# An antibody Fv against a bacterial ester cyclase

The target was a bacterial ester cyclase: MSHHLKAFVRGYFSAISGKAKPATLVNRYVADSDEELKQHIAFFEAAFPRYELTVDDIIEEGDKVAVRATFKGVHKGDLMGIAPTGQHVTLPLFLIYRVAKDKIVEHWMGVDQMELMKQLKVSEMA

The starting Fv, with each chain numbered sequentially, was: VH: QVQLQESGPGLVKPSETLSLTCAVSGHSDSSSTLWGWIRQPPGRGLEWIGSISYTGKTYTNPSLKSRATISVDTSKNQFSLKLNSVTAADTAVYYCARFNVLELDKHYWGQGTLVTVSS VL: DIQLTQSPSFLSASVGDRVTIICRASQGSFNGLAWYQQKPGKAPKLLIYAVDKLASGVPSRFSGSGSGTEFTLTISSLQPEDFATYYCQQFWWWLTTFGQGTKVEIK

Folding the sequences together gives this model.
Amino acid sequence: MSHHLKAFVRGYFSAISGKAKPATLVNRYVADSDEELKQHIAFFEAAFPRYELTVDDIIEEGDKVAVRATFKGVHKGDLMGIAPTGQHVTLPLFLIYRVAKDKIVEHWMGVDQMELMKQLKVSEMA
Amino acid sequence: QVQLQESGPGLVKPSETLSLTCAVSGHSDSSSTLWGWIRQPPGRGLEWIGSISYTGKTYTNPSLKSRATISVDTSKNQFSLKLNSVTAADTAVYYCARFNVLELDKHYWGQGTLVTVSS
Amino acid sequence: DIQLTQSPSFLSASVGDRVTIICRASQGSFNGLAWYQQKPGKAPKLLIYAVDKLASGVPSRFSGSGSGTEFTLTISSLQPEDFATYYCQQFWWWLTTFGQGTKVEIK
């Protein structure tokens, strides 16, 4: 069983977790074929500066790495029109990464968006 | 009662820029509101083009990101779409819409305007 | 890629029939799943929001259900005015997506 892909994904999480995530850093780990992941990282970094990602569980099969992860951040930027709330967010994530040539080339993500909204503790008054 | 009305030229020549404006009345000053553009080619389905938040932050369909620009003019209660380098495939009814990501029942649409791309 | 796929793309049914339309999402997203009705020449009208909540003024014969990546719109007893095309729609963070539509014709 190869552990190269798991080690790569752990290194990716370690490189970005709790740190600024400029495109030059992200491009070291994410291929141009997965522009959505690059945009996702930029989107959440803008709303939750220096957000953290923790690997809770990690498995590998073939060219894929599956991760059970925890997201942690403080809501300090615009999020889909929601003004910064200052709330601390802790959110479970489930990810599958396809890895080729030491880069993420495709990903799949499972996340409960309603749980995020609940943790922001906001009600929109019309 | 939020009301939205699209305006702009109904005919655009290939390779030119499609420009539309949405006038908003009855507007609520909500930070969770997204002002959007959606199009529908004749006999086809709905396609989201992009949206803009109250802070001016834009979100654009990746398939159109290189050609679509969305902007807001808060002094006129208007937001706009520019779509560059159009072809016949851009012929569609264009709708402006208001979405709210926290009040999921507060979706409002304009009546739509047909834009034809033809020589 | 975030995709919503509806099935069927077209159906024909009689007044009084129970009609079911399925929407499948390529990623798990839950909070913005909505159903719209669109009649020819008209803007889409919101029927269902937040998966299973009925929009104001919408008849109770319409209902929504589902979780994870599969969602259903049901019309319990089809009426002549229900001839329309139906779309599912969701937010996936910064993205807004629509299903390709289901055209319902009444015989």

Every structure and binding outcome here came from computation rather than experiment.

## The CDR1 loops and light CDR3

With light S29I, the binder's predicted hold on the target loosened sharply. In CDR-L1, the serine had hydrogen-bonded to target Q113. Isoleucine, which has no hydroxyl, found no lasting contact, and the interactions of heavy L102 with target V122 and light D1 with target E36 also disappeared. The bulkier, nonpolar side chain may have unsettled the wider fit.

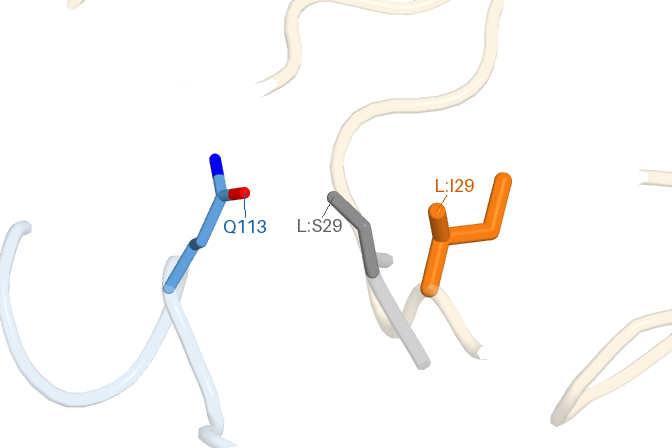
Light S29I near target Q113, with the old side chain in gray, the new one in orange and target residues in blue. Throughout, dashed lines are the polar contacts of just the one model drawn; the description keeps to bonds found in a majority of the models.

Against the working design, still the starting Fv, light F30Y likely tied on binding. The phenylalanine had rested against target D112, whereas the tyrosine made no persistent contact. Heavy Y59 also lost its hydrogen bond to target D78. Neither interaction appeared essential, but the mutation offered no advantage and was dropped.

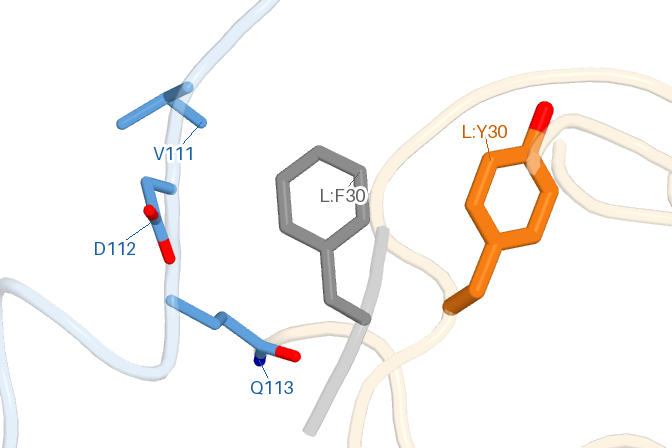
Light F30Y with target V111, D112 and Q113.

The next change, heavy S30Y, left the modelled hold neither tighter nor looser. Neither residue engaged the target steadily from this CDR-H1 position, so the added ring went unused. The bond between heavy Y59 and target D78 again vanished without evident cost, and the serine stayed.

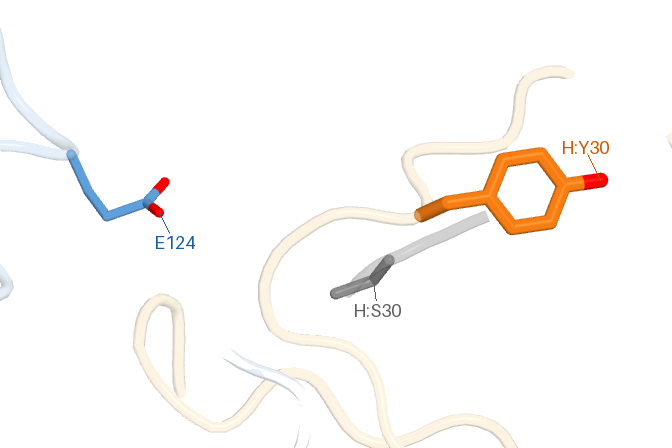
Heavy S30Y with target E124.

Light W93Y was predicted to make the Fv a far poorer binder than the working design. From CDR-L3, the tryptophan had lain against target F43, F44, M80, V111, Q113 and L116, a largely hydrophobic surface. The variant could not be placed reliably on the target, so its contacts were unknown. Tyrosine's smaller ring and polar hydroxyl were probably a poor substitute for the broad indole.

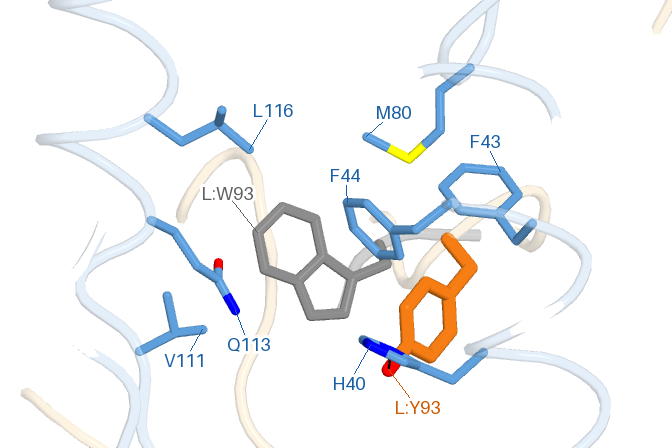
Light W93Y with target H40, F43, F44, M80, V111, Q113 and L116.

The heavy L34P variant was expected to bind more loosely. The CDR-H1 leucine had packed against target M80, which proline only grazed. Heavy S32 lost its backbone hydrogen bond to target G81, and heavy V101 lost contact with target I82. A new hydrogen bond from light N31 to target D112 did not compensate. Proline's short reach and constrained backbone plausibly disturbed the grip on the target's M80 loop, and leucine was retained.

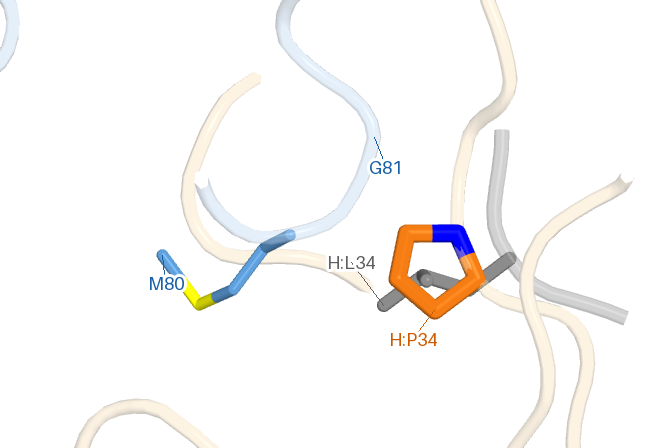
Heavy L34P with target M80 and G81.

## The heavy-chain loops

Given heavy E103Y, predicted binding stayed level. The CDR-H3 glutamate had made no stable contact, while the tyrosine reached M125 and A126 at the target's C-terminus. Heavy Y54 gained contact with target G81, and heavy Y59 lost its bond to target D78. Packing against a chain end, which is often mobile, may have been worth little. The mutation was not adopted.

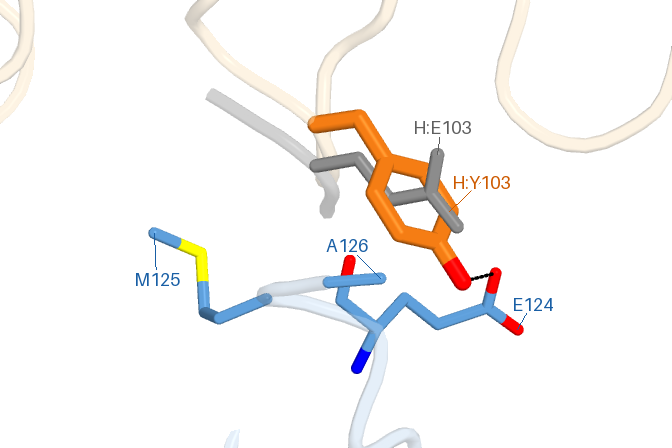
Heavy E103Y with target E124, M125 and A126.

With heavy S32G, the computed hold tightened. Glycine preserved the backbone-to-backbone hydrogen bond with target G81, and the gains came nearby. Heavy S31 bonded to the backbone of target A83, heavy Y54 packed against target G81, and heavy T55 met target D78, although heavy Y59 gave up its bond to that aspartate. Glycine's small size and backbone freedom may have let CDR-H1 and CDR-H2 settle against the target loop. This variant became the working design.

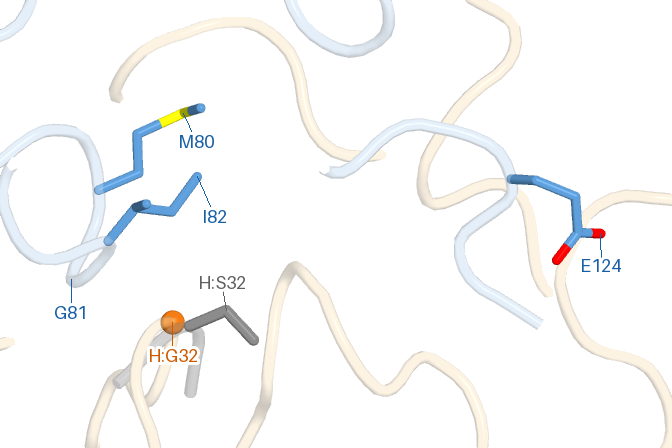
Heavy S32G with target M80, G81, I82 and E124.

Against that new working design, heavy T55S likely won on binding. In CDR-H2, threonine and serine both hydrogen-bonded to target D78 and packed against it, so the contacts did not explain the gain. Removing the methyl group perhaps eased the hydroxyl's approach to the carboxylate. The mutation was carried forward alongside heavy S32G.

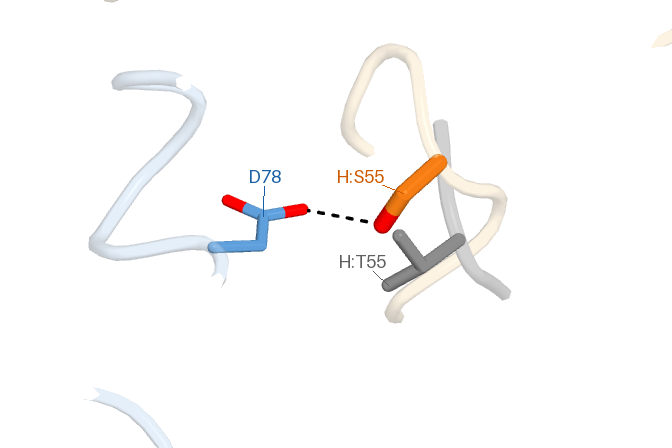
Heavy T55S with target D78.

Changing heavy V101 to isoleucine, V101I, had no clear effect on the predicted hold. Both branched, nonpolar side chains sat against target M80 and I82. This CDR-H3 position apparently had room for another carbon but gained nothing from it, so valine remained.

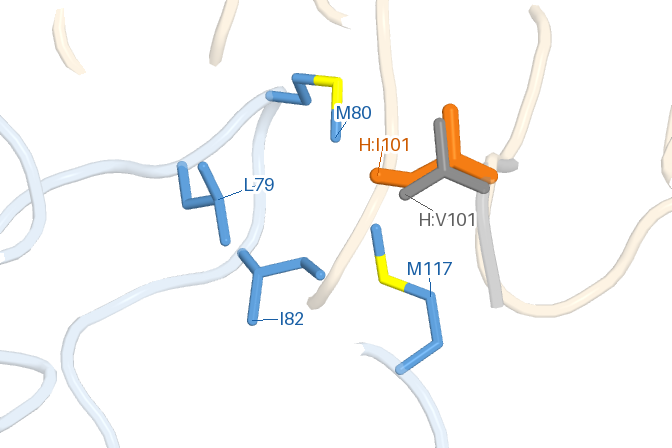
Heavy V101I with target L79, M80, I82 and M117.

## The light-chain loops

Light W94Y was predicted to leave the Fv about as good a binder as the working design. The CDR-L3 tryptophan had covered E36, Q39, H40 and F43 on a target helix and hydrogen-bonded to Q39. Tyrosine kept only H40 and F43. However, light W92 gained packing with target Q113, while light W93 gained contact with target M80 and a backbone hydrogen bond to Q113. These adjustments may have offset the losses. The substitution was tolerated here, unlike at light W93, but was not kept.

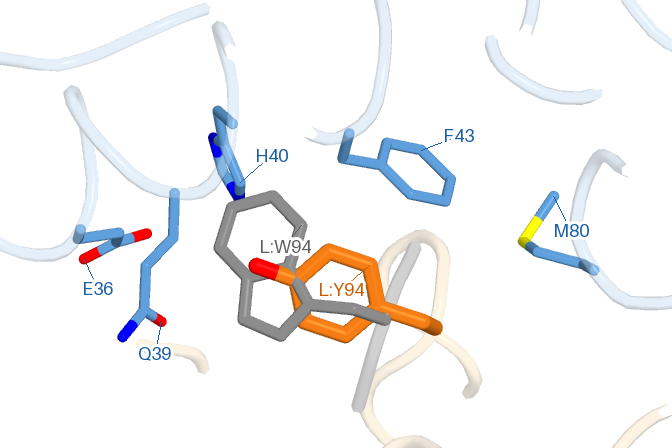
Light W94Y with target E36, Q39, H40, F43 and M80.

The light N31G variant was expected to bind more tightly. The CDR-L1 asparagine had packed against target M114, whereas glycine scarcely reached it, so added contact could not account for the result. A polar amide may have been an awkward neighbor for methionine, or glycine may have relaxed the loop. The mutation joined the working design.

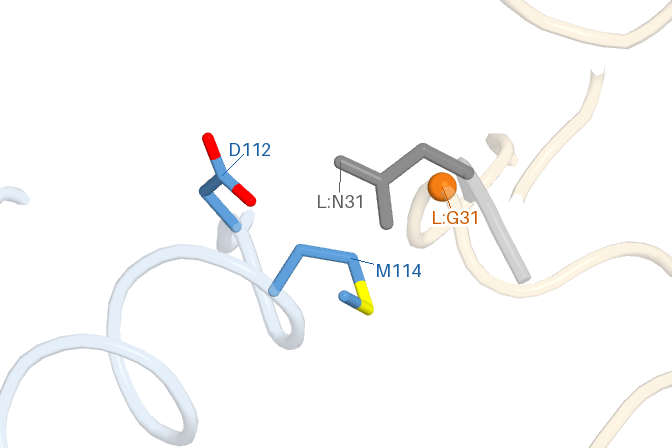
Light N31G with target D112 and M114.

## Around target D78 and E36

Given heavy S53K, predicted binding dropped steeply. The CDR-H2 serine had hydrogen-bonded to target D78. Although lysine can pair with aspartate, the variant yielded no dependable model of the complex. Its long side chain probably could not fit where a short hydroxyl-bearing one had, and serine was retained.

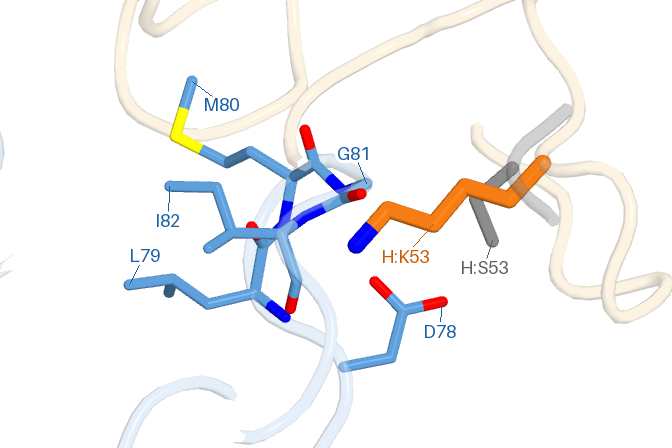
Heavy S53K, laid onto the earlier design's pose, with target D78, L79, M80, G81 and I82.

With light Q27K, the modelled hold was essentially unchanged. The CDR-L1 glutamine had only brushed target E36, while lysine formed a salt bridge with it. Charge pairs exposed to water often gain little over remaining solvated, which may have been the case here. The mutation was set aside.

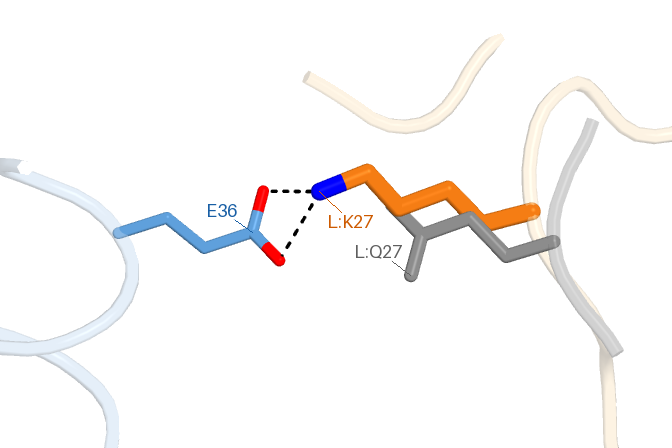
Light Q27K with target E36.

Against the working design, heavy Y59R likely lost on binding by a wide margin. The CDR-H2 tyrosine had packed against target F43 and hydrogen-bonded to the backbone of target M80. Arginine kept only a glancing contact with M80. Heavy S31 also lost its bond to target A83, and light W93 its contact with target H40. New hydrogen bonds from light Q27 to target E36 and from the light F30 backbone to target Q113 did not make up the difference. A flexible, charged side chain seemed ill suited to replace a ring that linked the target's helix and loop, so tyrosine stayed.

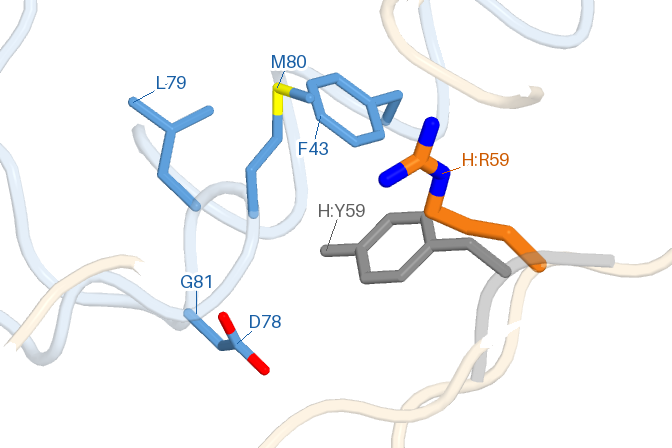
Heavy Y59R with target F43, D78, L79, M80 and G81.

## The interface as a whole

The best design combined heavy S32G, heavy T55S and light N31G. Its interface was modelled with confidence, and it was predicted to bind far better than the starting Fv.

Its sequence was: VH: QVQLQESGPGLVKPSETLSLTCAVSGHSDSSGTLWGWIRQPPGRGLEWIGSISYSGKTYTNPSLKSRATISVDTSKNQFSLKLNSVTAADTAVYYCARFNVLELDKHYWGQGTLVTVSS VL: DIQLTQSPSFLSASVGDRVTIICRASQGSFGGLAWYQQKPGKAPKLLIYAVDKLASGVPSRFSGSGSGTEFTLTISSLQPEDFATYYCQQFWWWLTTFGQGTKVEIK

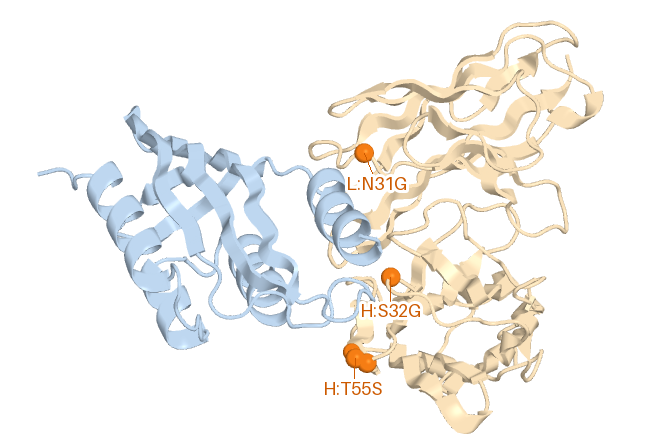
The final complex, with the target in pale blue, the binder in pale orange and the side chains that differ from the start as orange spheres.

The predictions favored aromatic coverage around target F43, with tryptophan at light 93, tyrosine at heavy 59, and either ring at light 94. Along the target loop from D78 to A83, they favored leucine at heavy 34 and valine or isoleucine at heavy 101 against M80, glycine at heavy 32 beside G81, and short hydroxyl side chains at heavy 53 and 55 for D78. In CDR-L1, serine was preferred to isoleucine at light 29, and glycine to asparagine at light 31.

The changes to avoid, by these predictions, were a smaller ring at light 93, proline at heavy 34, nonpolar bulk at light 29, and long, positively charged side chains at heavy 53 or 59. Added tyrosines and a salt bridge at the margins brought no computed benefit. Every predicted gain came from making a side chain smaller while preserving the main aromatic and hydrophobic contacts.